# Tuning a minibinder against a Gemella DUF669 domain-containing protein

One phenylalanine stands out on this target, a DUF669 domain-containing protein from Gemella. It sits on a strand, with side chains from the first two helices of our 92-residue starting minibinder gathered around it.

Target sequence: MAIDFSKYDREVDLEGLKEDTQKAIENGGEFEEVPPGTYEVAISELELTMSKSDKPMVKIWYTILSGDYENNKIFQYQLVDKGQKLAIIKPLLEKLSDGEIEVSFESFAQYANLIDEIKEFAEENSLEYSLEYGENKKGFKTYKILEVFEG

Starting binder: GEEDYEEDYEVLMELANEFNFIMSLFAQNSDDDDEEESTLAEIAKIIKKKYSKFDEAIKIMDKYEEKLEKEDFSKEELKKLAEEFKKDLENI

This is the structural model for those sequences.
């Protein structure tokens, strides 16, 4: 679906595209879809960005370090345009620095710098994580940091 | 991935993220029961098909986020609100 393309109809999209798009994930792509499970990961992307609807959004990409899905990525996005949403992601962000960086919100500029600081900390200390990557009853992905390691 | 591919993925993730937040707001007001959970499950299926109507779907989600944040609701009111939410999404 939605994903293609000069010939938008074929796969698309459609049955196929999302299959197309999503196809790549499951059936036809170069990458296999990562199933729910617990993975050893490192952060490959962490930043505050803007969503398609122009809302502030935390972007987190994890790279799997070992096992059948080594080098595959797990993606997490969290909108932070409201205080309750900021509260939802706070414990996870704090775990990404192994609790060494307290996450507070004073302004979006300050918050963006804080997220960059967490990424730098994780990289400087070669942090790795045990990530529980799951799915709720409605079919949406869930993310929980179980442990933090120095690699 | 291709940029169109990544863009569609981000759209789906944003919709899912807003819906999960709305679900957490429903849960704050009661233990889940089968009726509310069933309606929310139907809504989840609708959302997964609405990425081509992203702007409209996001406006509807923002509407129900505000309603749920401003008031306390009884079980009957939550059930009615979930049906209204479903109906709004179906109509776009």

Every structure and effect on binding here comes from computation, with no experiment behind it. Each trial mutates the best design so far, called the parent.

## Trial 1: p.Gln28Tyr

The p.Gln28Tyr variant's predicted grip on the target is about the same as before. On binder helix 1, Gln28 hydrogen bonds to target Gln84, whereas tyrosine finds no lasting partner and the pose shifts. That bond therefore looks dispensable. The parent stays.

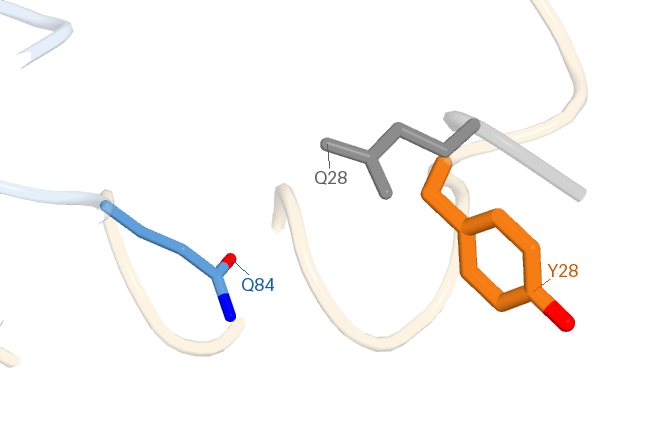
The p.Gln28Tyr site with target Gln84, showing the old side chain in gray, the new one in orange and the target in blue. Dashes in these pictures mark polar contacts in a single prediction; some don't hold up in repeat predictions, and the text doesn't count them.

## Trial 2: p.Met13Gln

Of the parent and the p.Met13Gln variant, the better predicted binder is the variant. Met13, on helix 1, simply rests against target Tyr77. Glutamine lies against target Gln76 and Tyr77 and hydrogen bonds to Tyr143 and the backbone of Phe75 and Tyr77. An amide can both donate and accept hydrogen bonds, which plausibly suits this strand's available backbone groups.

The pose also shifts, bringing binder Tyr5, Glu6 and Glu10 against target Phe31, Phe75 and Met57, respectively, while binder Asn17 and Asn20 give up bonds to target Tyr77 and Asn136. Gln13 is carried forward.

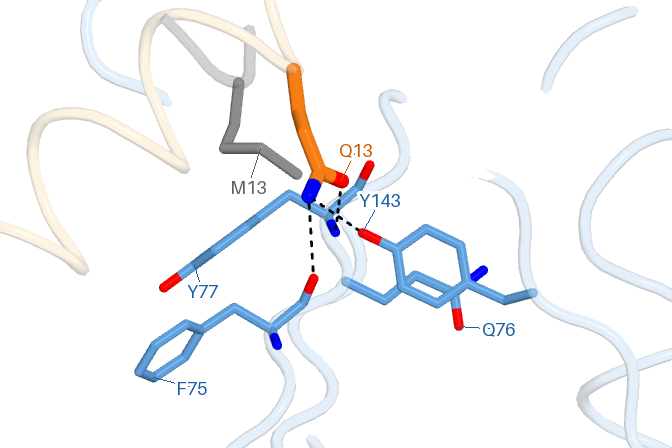
The p.Met13Gln site with target Phe75, Gln76, Tyr77 and Tyr143.

## Trial 3: p.Phe21Tyr

Applied to this binder, p.Phe21Tyr yields tighter predicted binding. Either ring at this helix 1 position lies against target Lys82, Gln84 and Lys85, so the contacts don't explain the gain. A hydroxyl may simply suit such polar neighbors better than a bare ring edge. Tyr21 is kept.

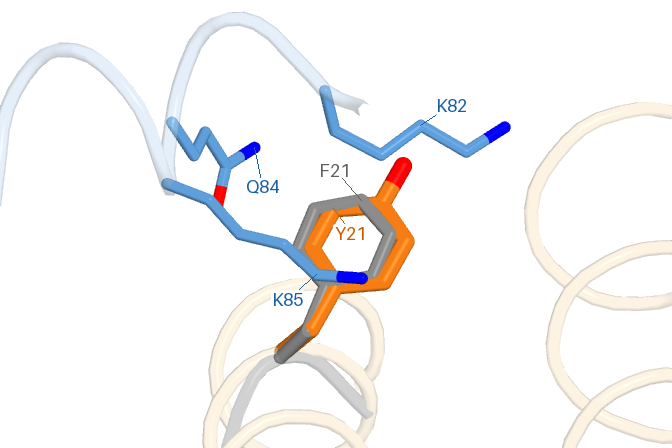
The p.Phe21Tyr site with target Lys82, Gln84 and Lys85.

## Trial 4: p.Glu6Phe

For p.Glu6Phe, we'd expect binding to be far weaker than the parent's. Glu6, early in helix 1, sits against target Trp61 and Phe75. Aromatic neighbors might seem to invite another ring, but the variant cannot be placed reliably on the target, leaving no new contacts to interpret. The parent stays.

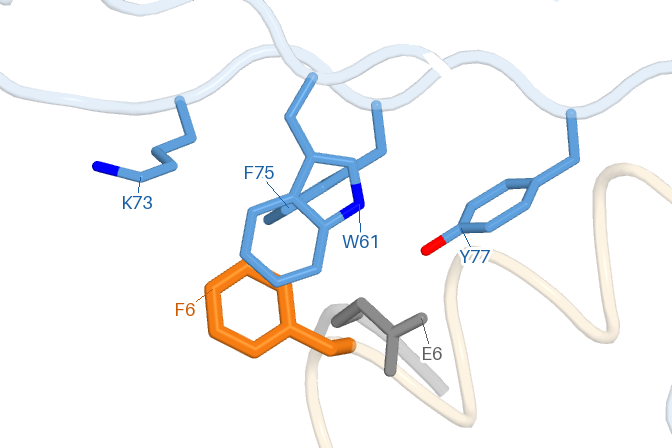
The p.Glu6Phe variant overlaid on the parent's pose, with target Trp61, Lys73, Phe75 and Tyr77.

## Trial 5: p.Glu6Tyr

The p.Glu6Tyr variant's modelled grip is far looser than before. Adding a hydroxyl to the ring still gives no trustworthy binding mode. Glutamate's flexibility or charge may matter beside target Trp61 and Phase75's strand neighbor Lys73, though that is only an inference. Glu6 stays.

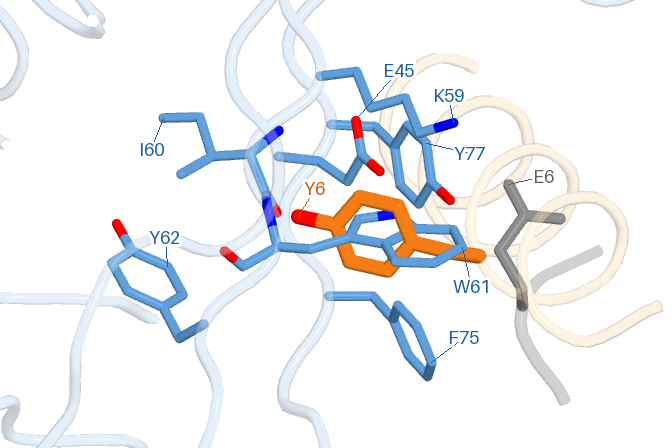
The p.Glu6Tyr variant overlaid on the parent's pose, with target residues including Lys59, Trp61, Phe75 and Tyr77.

## Trial 6: p.Lys48Gln, p.Phe54Pro and p.Ile58Leu

Between the parent and the variant with p.Lys48Gln, p.Phe54Pro and p.Ile58Leu, neither is clearly the better predicted binder. On helix 2, Gln48 keeps lysine's contact with target Gly139 and Phe140 and adds a hydrogen bond to the Lys138 backbone. On helix 3, Pro54 loses phenylalanine's contact with target Lys52 and Ser53, and Leu58 only grazes Ser53, where isoleucine sat snugly.

Elsewhere, binder Tyr9 gains a bond to target Tyr133, while binder Glu14 loses one to the target's Lys52 backbone. Gains and losses may cancel. None of these mutations is kept.

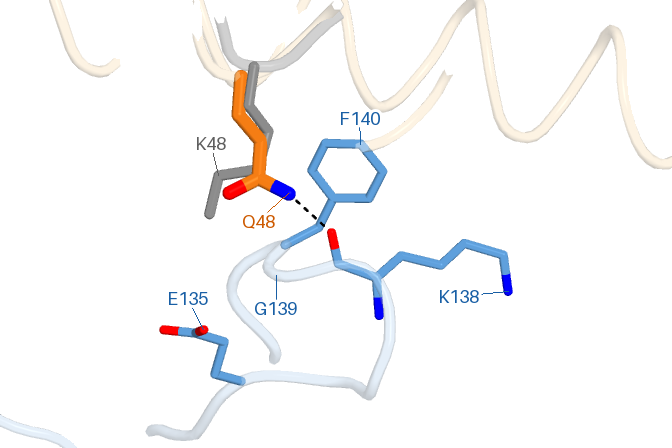
The p.Lys48Gln site with target Glu135, Lys138, Gly139 and Phe140.

## Trial 7: p.Glu6Phe, p.Tyr21Asp and p.Lys48Asn

Together, p.Glu6Phe, p.Tyr21Asp and p.Lys48Asn yield a far looser predicted binder. Here Phe6 does settle against target Trp61 and Phe75, as glutamate does. Asp21 trades ring packing for salt bridges to target Lys82 and Lys85, while binder Glu18 loses its own bridge to Lys85. The shorter Asn48 only brushes target Lys138, Gly139 and Phe140.

Since p.Glu6Phe is damaging alone, it may account for much of the drop, and the new bridges don't rescue it. The parent stays.

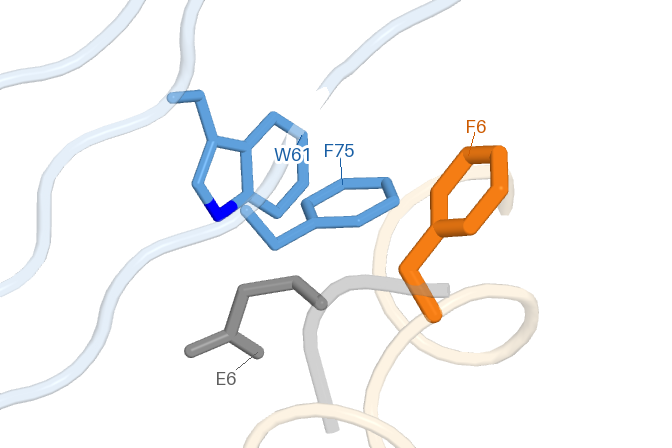
The p.Glu6Phe site with target Trp61 and Phe75, the parent overlaid on the new pose.

## Trial 8: p.Glu10Lys

With p.Glu10Lys, we'd expect much weaker binding than the parent's. Glu10, on helix 1, lies across target Met57 and Tyr77, whereas the lysine variant has no dependable pose. Reversing the charge on a helix facing a lysine-rich surface could cause repulsion. Glu10 stays.

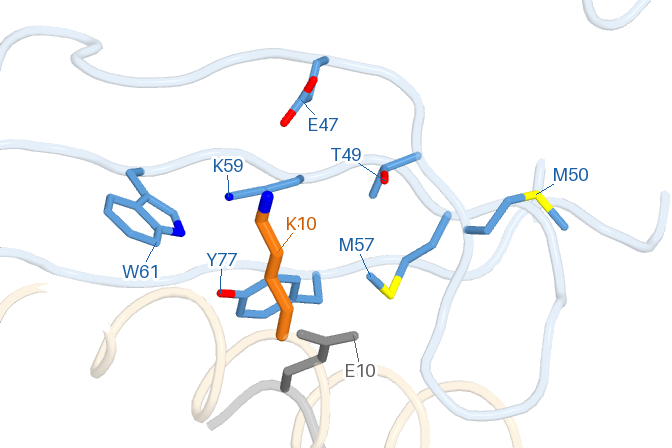
The p.Glu10Lys variant overlaid on the parent's pose, with target residues including Met57, Lys59 and Tyr77.

## Trial 9: p.Glu14Thr

The p.Glu14Thr variant's computed hold on the target is much looser than before. From helix 1, Glu14 hydrogen bonds to target Ser51, Ser53 and the Lys52 backbone, and touches Leu79. Threonine is probably too short to reproduce that network, but without a credible pose we can't tell whether this causes the drop. The parent stays.

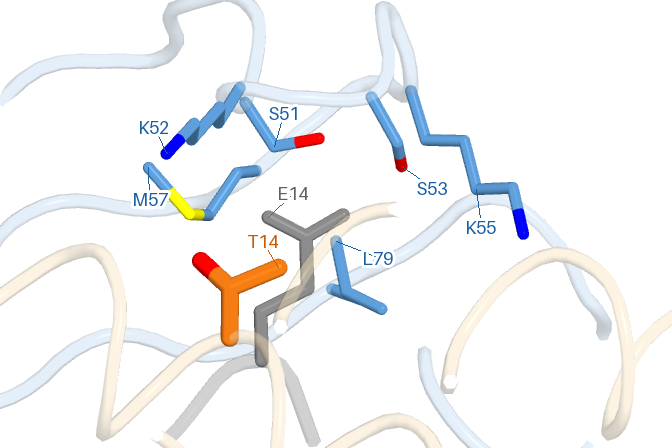
The p.Glu14Thr variant overlaid on the parent's pose, with target residues including Ser51, Lys52, Ser53 and Leu79.

## Trial 10: p.Glu14Lys

Of the parent and the p.Glu14Lys variant, the parent is by far the better predicted binder. Again, no reliable placement emerges. Lysine has the reach, but its side chain cannot accept glutamate's hydrogen bonds, and its charge may be unwelcome near target Lys52 and Lys55. The mutation is dropped.

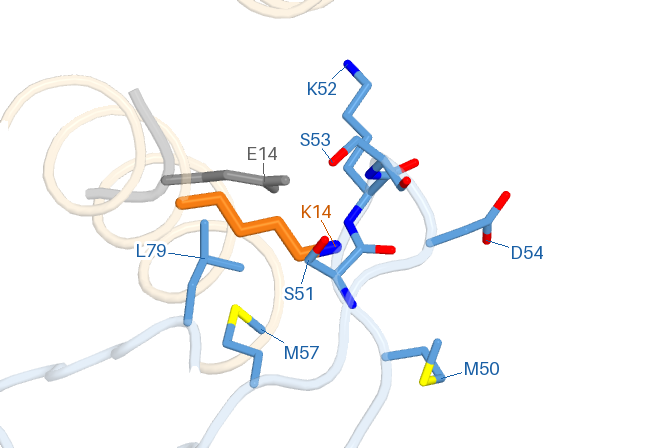
The p.Glu14Lys variant overlaid on the parent's pose, with target residues including Ser51, Lys52, Ser53 and Asp54.

## Trial 11: p.Tyr21Trp

Introducing p.Tyr21Trp yields a looser predicted binder. Tryptophan meets the same target residues as tyrosine: Lys82, Gln84 and Lys85. Binder Ser24 loses its hydrogen bond to target Gln84, although binder Glu65 gains a salt bridge to target Lys82. The larger ring may fit this polar patch less comfortably. Tyr21 stays.

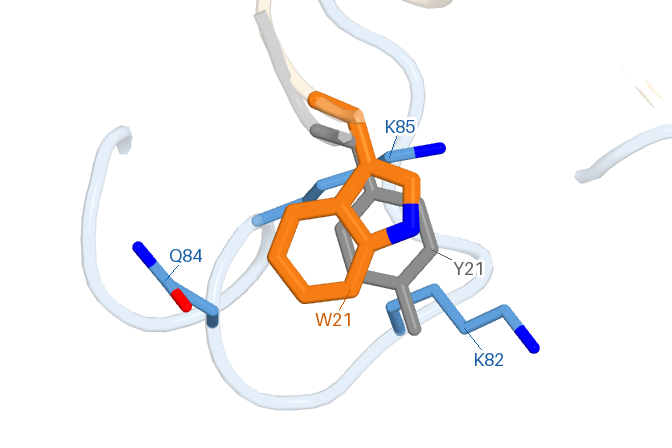
The p.Tyr21Trp site with target Lys82, Gln84 and Lys85.

## Trial 12: p.Tyr5Met, p.Tyr9Val and p.Asn20Ser

For p.Tyr5Met, p.Tyr9Val and p.Asn20Ser combined, we'd expect far weaker binding than the parent's. All lie on helix 1. Tyr5 rests on target Phe31, and Tyr9 lies against target Phe75 and hydrogen bonds to Glu33. Neither replacement holds a steady contact.

The pose shifts, and Ser20 meets target Phe75, whereas asparagine only skims Phe140. Losing both rings probably loosens the start of the helix, but no mutation is tested alone. The parent stays.

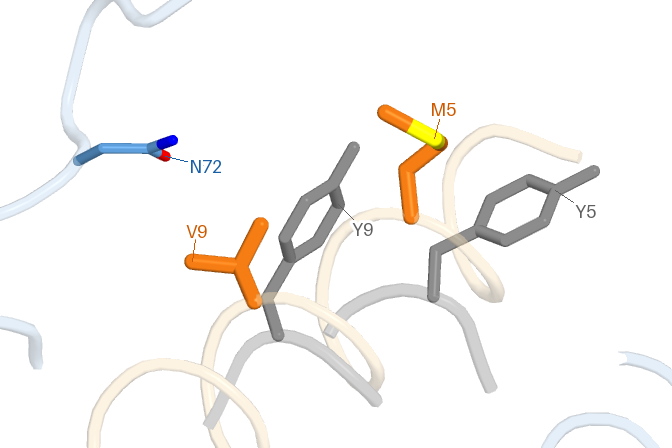
The p.Tyr5Met and p.Tyr9Val sites with target Asn72, the parent overlaid on the new pose.

## Trial 13: p.Glu69Gln

The p.Glu69Gln variant's predicted grip is looser than before. Glu69, on helix 3, forms a salt bridge with target Lys82, which glutamine hardly touches. The two side chains are similar in size, so charge is the likely cause, though binder Glu2 also loses its bridge to target Lys73. Glu69 stays.

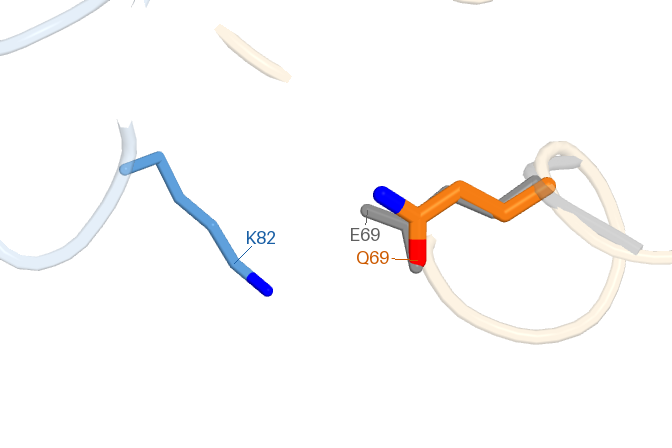
The p.Glu69Gln site with target Lys82, the parent overlaid on the new pose.

## Trial 14: p.Gln13Met

Between the parent and the p.Gln13Met reversion, the better predicted binder is the parent. Methionine retains only the packing against target Tyr77, giving up the hydrogen bonds to Tyr143 and the strand backbone. Binder Asn17 picks up bonds to target Gln78 and the Tyr77 backbone, apparently without making up the difference. This supports the amide's role, and Gln13 stays.

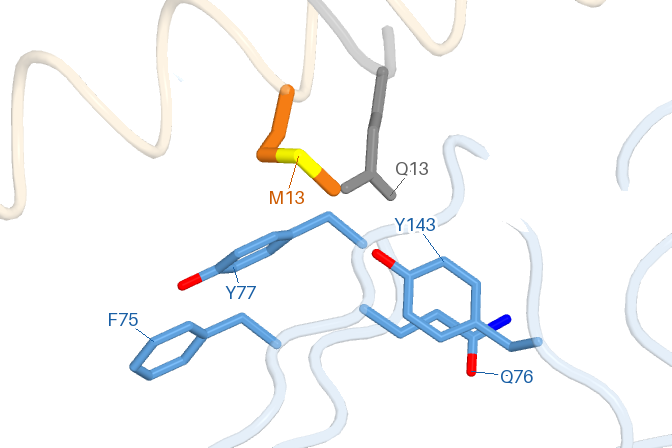
The p.Gln13Met site with target Phe75, Gln76, Tyr77 and Tyr143.

## Trial 15: p.Glu14Val, p.Lys48Leu and p.Glu84Gln

Applied together, p.Glu14Val, p.Lys48Leu and p.Glu84Gln yield a tighter predicted binder. Val14 gives up glutamate's hydrogen bonds but stays against target Leu79, while binder Glu10 takes over bonding to the target's Lys52 backbone. Leu48 touches target Gly139 and Phe140, as lysine does. Binder position 84, on helix 4, has no steady target contact before or after.

Nonpolar side chains plausibly suit target Leu79 and Phe140, but no single mutation can take the credit. The Glu14 network is evidently dispensable in this combination, and the contacts don't settle why the similarly sized threonine fares so differently alone. All three mutations are carried forward.

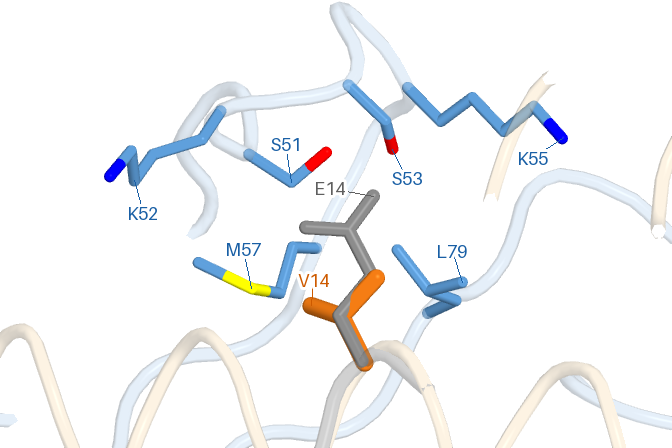
The p.Glu14Val site with target residues including Ser51, Lys52, Ser53 and Leu79.

## Trial 16: p.Gln13Ile, p.Phe19His and p.Leu48Ile

With p.Gln13Ile, p.Phe19His and p.Leu48Ile, we'd expect binding to be far weaker than the parent's. Ile13 touches target Phe75 and Tyr77 but cannot make glutamine's hydrogen bonds. His19, on helix 1, keeps phenylalanine's contact with target Phe140 but loses Lys138, and Ile48 comes away from target Gly139 and Phe140.

The pose shifts, costing binder Asn17 its bond to the target's Leu79 backbone and putting binder Asp62 near the like-charged target Asp81. Losing Gln13 probably contributes, given the reversion result. The parent stays.

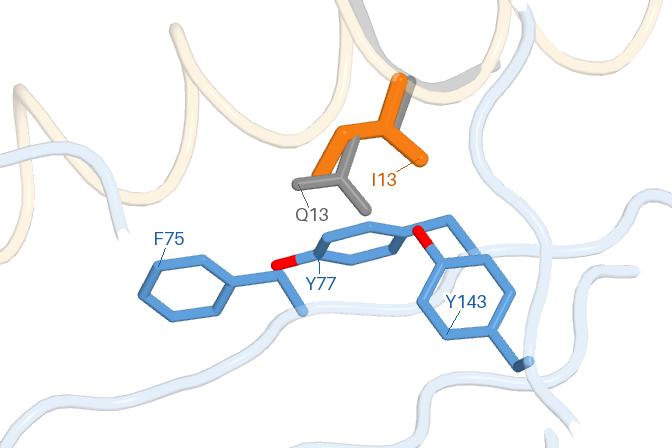
The p.Gln13Ile site with target Phe75, Tyr77 and Tyr143, the parent overlaid on the new pose.

## The resulting design

The best design comes from trial 15 and is predicted to bind far better than the start, with a confidently modelled interface. It carries p.Met13Gln, p.Glu14Val, p.Phe21Tyr, p.Lys48Leu and p.Glu84Gln.

Final binder: GEEDYEEDYEVLQVLANEFNYIMSLFAQNSDDDDEEESTLAEIAKIILKKYSKFDEAIKIMDKYEEKLEKEDFSKEELKKLAEQFKKDLENI

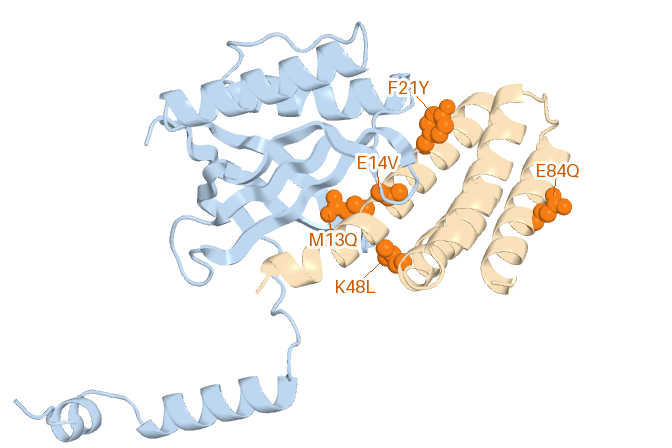
The whole final complex, with the target in pale blue, the binder in pale orange and side chains that differ from the start as orange spheres.

## What this target wants from a binder

The predictions favor an interface carried mainly by binder helix 1. The best-supported choice is glutamine at 13, hydrogen bonding to target Tyr143 and the backbone of Phe75 and Tyr77, while binder Asn17 bonds to the same strand at Leu79. At binder position 21, tyrosine outperforms phenylalanine and tryptophan.

They also favor keeping binder Tyr5, Tyr9 and Phe19 against target Phe31, Phe75 and Phe140, respectively, with nonpolar Val14 and Leu48 against target Leu79 and Phe140. The evidence for those choices comes only from combined mutations. Acidic binder residues complement the target's lysines, with Glu69 pairing with target Lys82, and Glu18 and Asp62 with target Lys55.

The predictions disfavor aromatic rings at binder position 6, lysine at 10 or 14, threonine alone at 14, a nonpolar residue at 13 and loss of the charge at 69.